# Substitutions in a minibinder against FMN reductase

Target, FMN reductase: MSRSDHSRPPLIVGIGGTTRAASSTERALAFALRGAEAAGAHTRLFGGTFLHSLPHYAPEQPARTDEQRELIEAVRRADAVIIATPGYHGGVSGLVKNALDTLEELRADERPYLDGRAVGCIVTAYGWQAAGSVLTSLRSIVHALRGWPTPFGAGINTLETRFDSVDSCSDPKVIEQLATVGQQAAQFALAFNAQRAHGAPAASNHSTANRTSAPSTPTSIAADGRSARVLHAV

Starting binder: GRHMGNSPPAKALAKDSERIAEEIKQAPRGYAFEDEADLVAYLKAILPPLIKKYSEELGVPPEEVKAYMLEYIREALDELIREQR

The two are predicted to dock like this:
């Protein structure tokens, strides 16, 4: 049995970031994509600078920019997608939502929108409440786009977790969570691709089968280090 | 830094300080900063003009106005962090 068509690494496309160069959202996405690579996937990152270059999606306009076409084609070829968004005003960011709206261009594909693809979901938010609620909202968007959200979605509270560089995260548990998102996306893609190989129209039809307050007032040295760090930087 | 007197500019300073503190405490609910660096950038943008304004209006050194405003911010951050446990 030839394996050339189905031995290629699955392609996992990451979409996420903010307009900031030091985006925690983009860095979290990078951690998840490395998890997918460790699981055997090839990855492509559409980060915040790229997403910022996308015009506001206007379905009635006749032309698409090169950047829009690049995103559309990459998602078309993707075996899975990972979306990372900050939590802004109770929802996904306008930047990320605009990128997702651009996927309307896939409406007539054999796999419309995100159909047939696992979708990893990552939210970075300032506080647990926002992280949780936006993750739920993101999963609903994925469902509307016909995607398969991975069982694990990562809600990251950036009050507690820092990404000091593309390779640095202050919480090993968050590193593991992001890796899990990536691994689940890749595992789905691998399994789905293998299943398509068995069902392929090739004539080689083989069945296989398979604790409280100390005072936080100015006299206390025991003040939380996160507050002190903010106050010193401003 | 709880007290700058009861003049109109002192009351305005307290009001602005309370507004900024409330914005920080509400961040998890509606307006969100992406991370600590985003919050620092916001504060670096909005505090200096207010510090200058109130230093001039109250006749006090800018560092005194800054210390006053930072105390409100510290209390808001401490409360927010405590609530995340």
């Amino acid at each position: 049995m030839s394996r050339s068509d189905h031995s290629r690494p699955p392609l996992i496309v990451g979409i996420g970031g903010t307009t900031r160069a030091a985006s925690s959202t983009e860095r979290a996405l990078a951690f998840a994509l490395r998890g997918a690579e460790a699981a055997g996937a090839h990855t492509r990152l559409f980060g915040g600078t790229f997403l910022h270059s996308l015009p506001h999606y206007a379905p009635e306009q006749p032309a698409r920019t090169d950047e829009q076409r690049e995103l559309i084609e990459a998602v078309r070829r993707a075996d899975a997608v990972i979306i990372a968004t900050p939590g802004y005003h109770g929802g996904v960011s306008g930047l990320v939502k605009n990128a997702l709206d651009t996927l309307e261009e896939l409406r007539a594909d054999e796999r419309p929108y995100l159909d047939g693809r696992a979708v990893g979901c990552i939210v970075t938010a300032y506080g647990w409440q926002a992280a949780g609620s936006v993750l739920t909202s993101l999963r609903s968007i994925v469902h509307a786009l016909r995607g398969w959200p991975t069982p694990f979605g990562a809600g990251i509270n950036t009050l507690e977790t820092r990404f000091d560089s593309v390779d640095s995260c202050s919480d090993p548990k968050v590193i593991e969570q992001l890796a899990t998102v990536g691994q689940q996306a890749a595992q789905f893609a691998l399994a789905f691709n293998a299943q398509r190989a068995h069902g392929a129209p090739a004539a080689s039809n083989h069945s296989t089968a398979n604790r409280t307050s100390a005072p936080s007032t100015p006299t206390s040295i025991a003040a939380d280090g996160r507050s002190a760090r903010v106050l010193h930087a401003v | 830094g709880r007290h700058m007197g009861n003049s109109p500019p002192a009351k305005a300073l307290a009001k602005d300080s309370e507004r900024i503190a409330e914005e920080i405490k509400q961040a998890p609910r509606g307006y969100a900063f992406e991370d600590e660096a985003d919050l620092v950038a916001y504060l670096k943008a909005i505090l200096p003009p207010l510090i200058k304004k109130y230093s001039e209006e109250l006749g006090v050194p800018p560092e005194e106005v800054k210390a006053y405003m930072l105390e409100y911010i510290r209390e808001a951050l401490d409360e927010l962090i405590r609530e995340q446990r």

All structures and binding effects here are computed rather than measured, and may be mistaken.

## Serine in place of Phe33

Q: Would a binder with serine in place of Phe33 be preferred over the starting sequence?

A: No, the start is predicted to bind far better. This loop phenylalanine rests against target Tyr126, whereas the serine variant cannot be placed reliably. A small polar group probably cannot replace that aromatic packing.

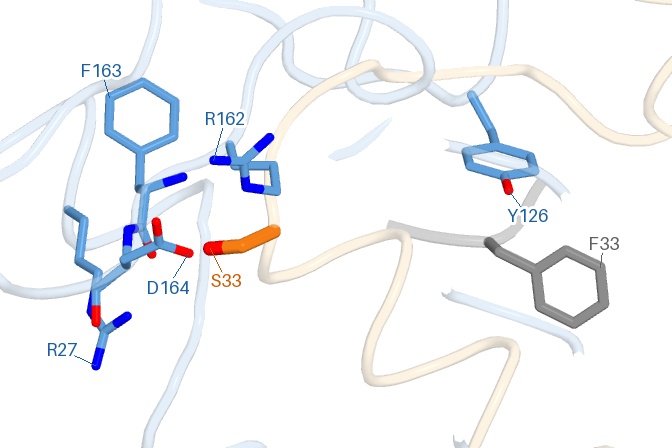
Serine (orange) in place of Phe33 (gray), overlaid on the earlier pose, with target residues including Tyr126 and Phe163 in blue. Only one of the repeated predictions is pictured each time, with dashes for its possible hydrogen bonds; only those that persist from model to model count as bonds in the text.

## Valine in place of Arg85

Q: True or false: valine in place of Arg85 would boost affinity.

A: True, predicted affinity rises, and this variant becomes the parent sequence for the next step. The terminal arginine has no stable target contact and valine only grazes target Pro218 and Thr219, so the contacts explain little.

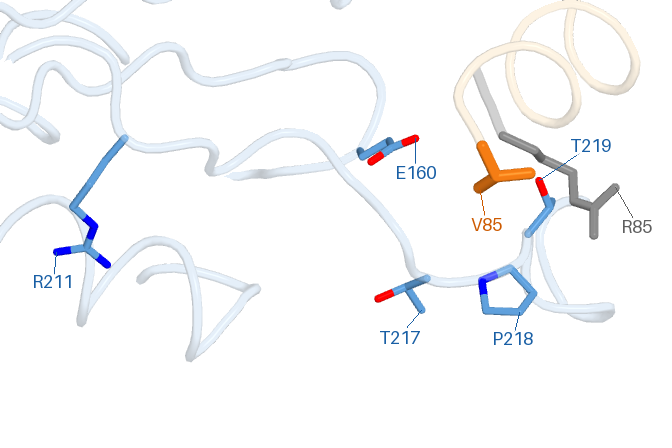
Valine in place of Arg85, near target Pro218 and Thr219.

## Alanine in place of Ile73

Q: Would ordering alanine in place of Ile73 give me a better binder?

A: No, expect a worse one. Isoleucine in helix 3 packs against target Leu231, which alanine scarcely reaches. Other contacts shift too, but reduced hydrophobic packing is a likely cause.

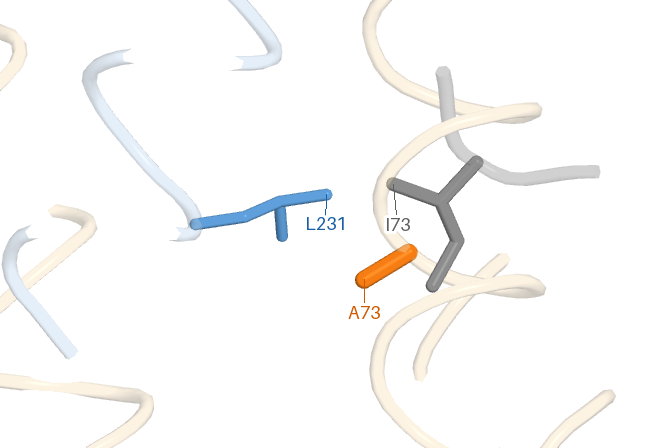
Alanine in place of Ile73, beside target Leu231.

## Glycine in place of Tyr31

Q: Would glycine in place of Tyr31 be preferred over the parent sequence?

A: Yes, it is predicted to bind better and is kept. The loop tyrosine only brushes target Gly87, Tyr88 and His89, while glycine forms a backbone-to-backbone hydrogen bond with that histidine. Removing the side chain may let the main chains approach.

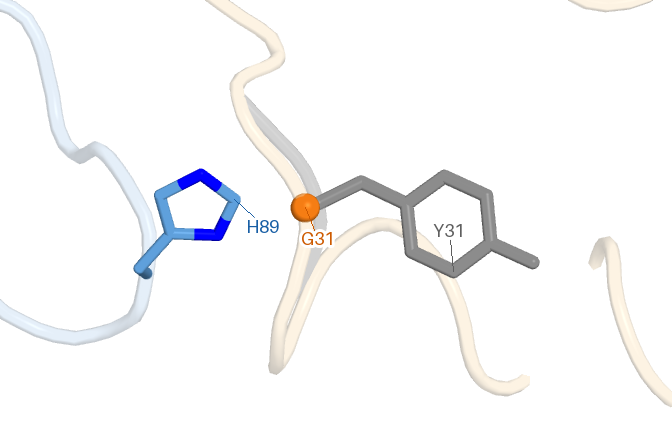
Glycine in place of Tyr31, beside target His89.

## Methionine in place of Arg74

Q: True or false: methionine in place of Arg74 would raise affinity.

A: False; computed affinity stays about level, and arginine remains. This helix 3 position trades target Leu231 for Ser227 and Val230, while binder Leu39 and Val40 lose their packing on that valine. Gains and losses may cancel.

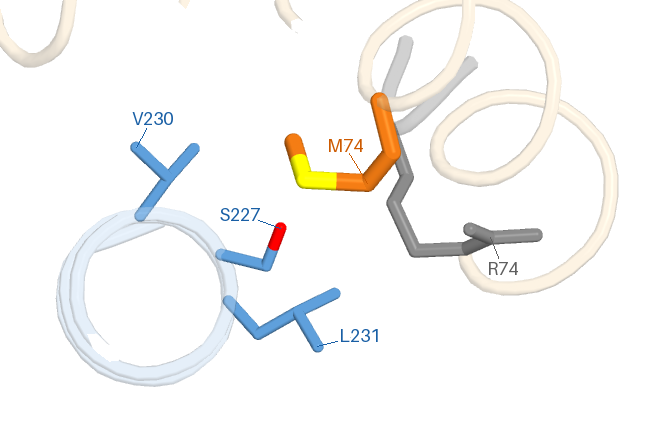
Methionine in place of Arg74, with target Ser227, Val230 and Leu231.

## Lysine in place of Leu39

Q: Would I get a better binder with lysine in place of Leu39?

A: No, a far worse one is predicted. Leucine in helix 2 lies against target Tyr126 and Val230; with lysine, no dependable pose emerges. Burying a charge in this hydrophobic patch is probably costly.

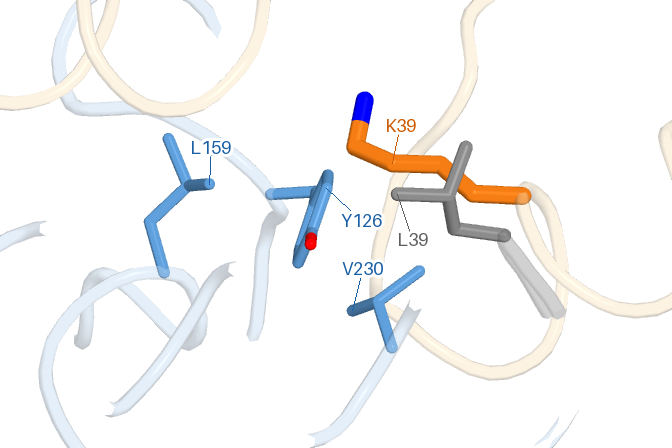
Lysine in place of Leu39, overlaid on the earlier pose, with target Tyr126, Leu159 and Val230.

## Isoleucine in place of Pro28, valine in place of Leu80

Q: Would isoleucine in place of Pro28, with valine in place of Leu80, beat the parent sequence?

A: Yes, modelled binding is far better, and both substitutions carry forward. Position 28 in helix 1 still meets target Tyr126, while position 80 in helix 3 now only skims target Leu159. Binder Gly30's hydrogen bond to target His89 becomes backbone-to-backbone. Replacing the rigid proline may help the chain settle, but neither substitution is tested alone.

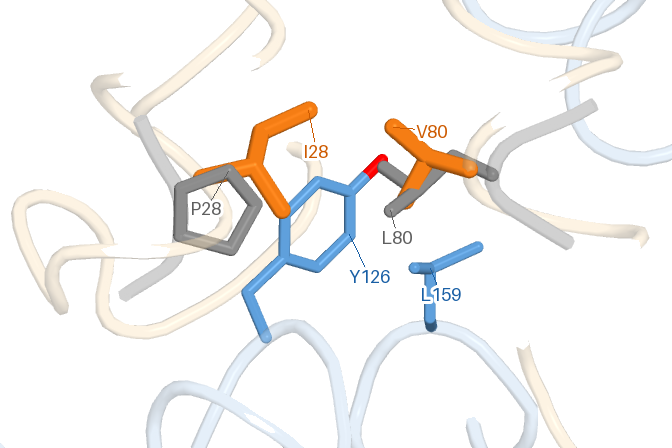
Isoleucine in place of Pro28 and valine in place of Leu80, with target Tyr126 and Leu159.

## Histidine in place of Glu34, methionine in place of Asp35

Q: True or false: histidine in place of Glu34, with methionine in place of Asp35, would strengthen binding.

A: False; predicted affinity falls sharply, and the binder's placement becomes uncertain. Both loop acids form salt bridges with target Arg20, and between them hydrogen-bond to target Thr18, Ser23, Ser24 and Thr25. Losing both carboxylates probably dismantles this network.

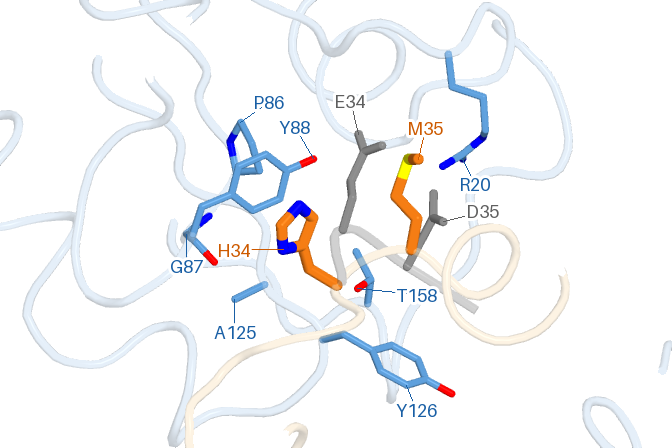
Histidine in place of Glu34 and methionine in place of Asp35, overlaid on the earlier pose near target Arg20, Pro86 and Thr158.

## Valine in place of Lys66

Q: Would ordering valine in place of Lys66 improve my binder?

A: No, it is predicted to be worse. Lysine reaches from helix 3 to hydrogen-bond with the backbone of target Val234. Valine's short, nonpolar side chain makes no lasting contact, which may explain the decline.

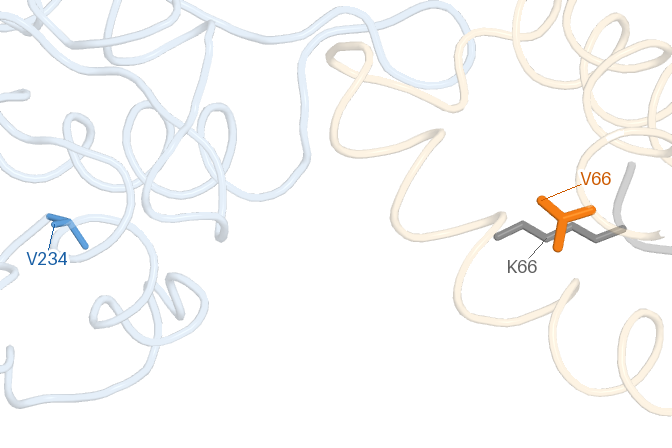
Valine in place of Lys66, with target Val234.

## Valine in place of Ile28, lysine in place of Ala45

Q: Would valine in place of Ile28, with lysine in place of Ala45, be preferred?

A: No, the parent sequence is predicted to bind far better. Position 28 still touches target Tyr126, and position 45 in helix 2 has no consistent target contact either way. Binder Arg29 loses its packing on target Gln129, and binder Asp38 its salt bridge to target Arg20. These contacts do not reveal which substitution is responsible.

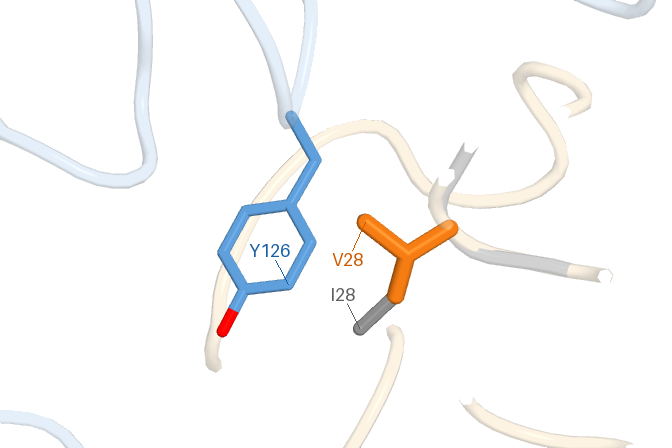
Valine in place of Ile28, beside target Tyr126.

## Glutamate in place of Asp35

Q: True or false: glutamate in place of Asp35 would boost affinity.

A: False; computed affinity drops steeply. Glutamate keeps the contacts with target Arg20, Ser24 and Thr158, but binder Glu34 loses its hydrogen bond to target Thr18 and its packing on target Ser23. The extra length may disturb a closely fitted loop.

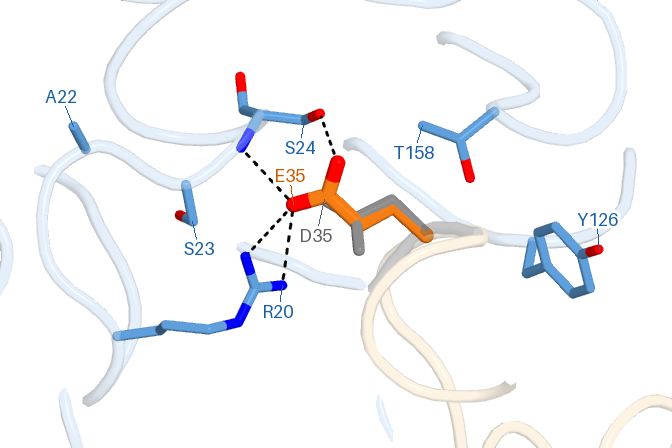
Glutamate in place of Asp35, with target Arg20, Ser23, Ser24 and Thr158.

## Valine in place of Glu36, phenylalanine in place of Leu70

Q: Would valine in place of Glu36, with phenylalanine in place of Leu70, give me a better binder?

A: No, expect a far worse one. In helix 2, valine retains target Tyr126 but gives up target Val230 and the salt bridge to Arg229. In helix 3, phenylalanine loses leucine's contact with target Leu231. Either loss could matter.

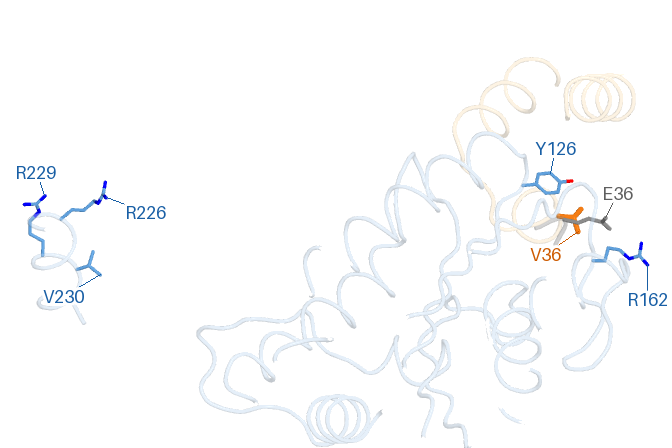
Valine in place of Glu36, with target Tyr126, Arg229 and Val230.

## Lysine in place of Glu34

Q: Would lysine in place of Glu34 engage the target better?

A: No, the prediction strongly favors the parent sequence. Glutamate's polar network disappears, lysine finds no stable partner, and the binder sits differently. A positive charge likely suits the site beside target Arg20 poorly.

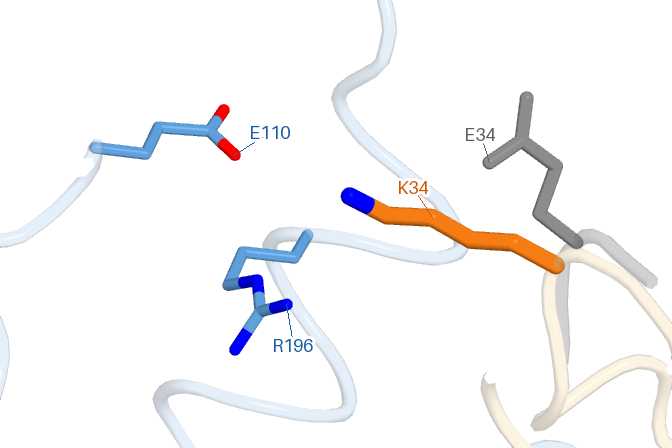
Lysine in place of Glu34, with the earlier binder overlaid on the new pose near target Glu110 and Arg196.

## Arginine in place of Lys66

Q: True or false: arginine in place of Lys66 would increase affinity.

A: False; predicted affinity is about unchanged, and lysine stays. Both hydrogen-bond to the backbone of target Val234, suggesting that either long donor serves.

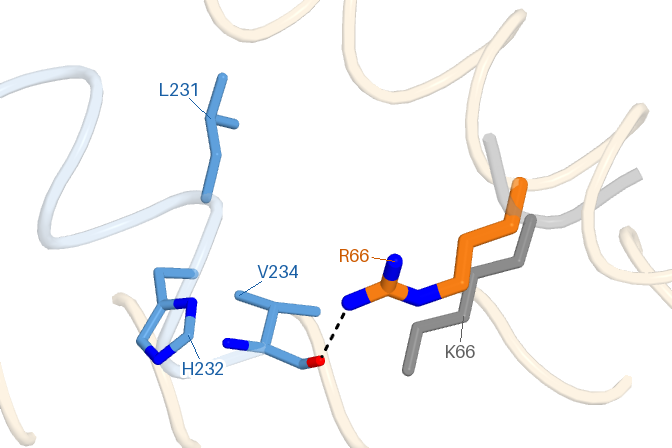
Arginine in place of Lys66, with target Leu231, His232 and Val234.

## Tyrosines in place of Gly30 and Arg74

Q: Would ordering tyrosines in place of Gly30 and Arg74 give me a better binder?

A: No, a worse one is predicted. Position 30 in helix 1 exchanges its backbone bond to target His89 for glancing contact with His89 and Gly90. Position 74 leaves target Leu231, and binder Glu34 loses target Thr18. The two substitutions' effects cannot be separated.

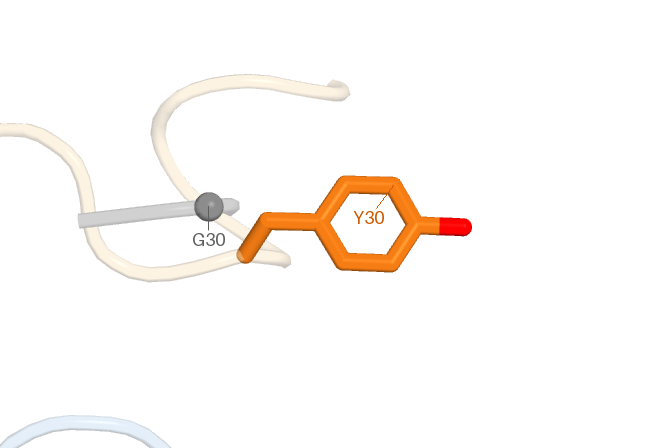
Tyrosine in place of Gly30, with no target residue close enough to draw.

## What this target wants

The best design, predicted to bind far better than the start, carries isoleucine in place of Pro28, glycine in place of Tyr31, and valines in place of Leu80 and Arg85.

Final binder: GRHMGNSPPAKALAKDSERIAEEIKQAIRGGAFEDEADLVAYLKAILPPLIKKYSEELGVPPEEVKAYMLEYIREALDEVIREQV

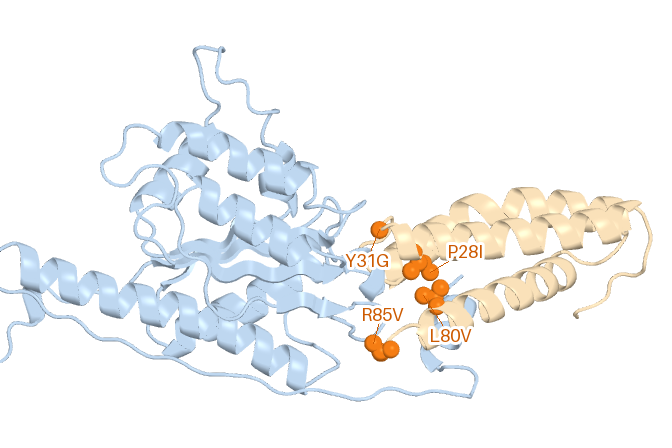
The final complex, with the target pale blue, the binder pale orange and side chains that differ from the start as orange spheres.

The predictions favor an acidic binder loop, with Glu34 and Asp35 facing target Arg20 and its neighboring serines and threonines. They also favor hydrophobic packing: binder Phe33 and Leu39 against target Tyr126, and binder Ile73 against target Leu231. Glycine suits binder position 31, beside target His89, and lysine or arginine at binder position 66 reaches the backbone of target Val234. Support for binder Ile28, Gly30, Glu36, Leu70 and Val80 comes only from paired substitutions.

The same predictions argue against reversing the charge at binder position 34, lengthening the acid at 35, putting lysine at 39, or shrinking the side chains at 33, 66 and 73.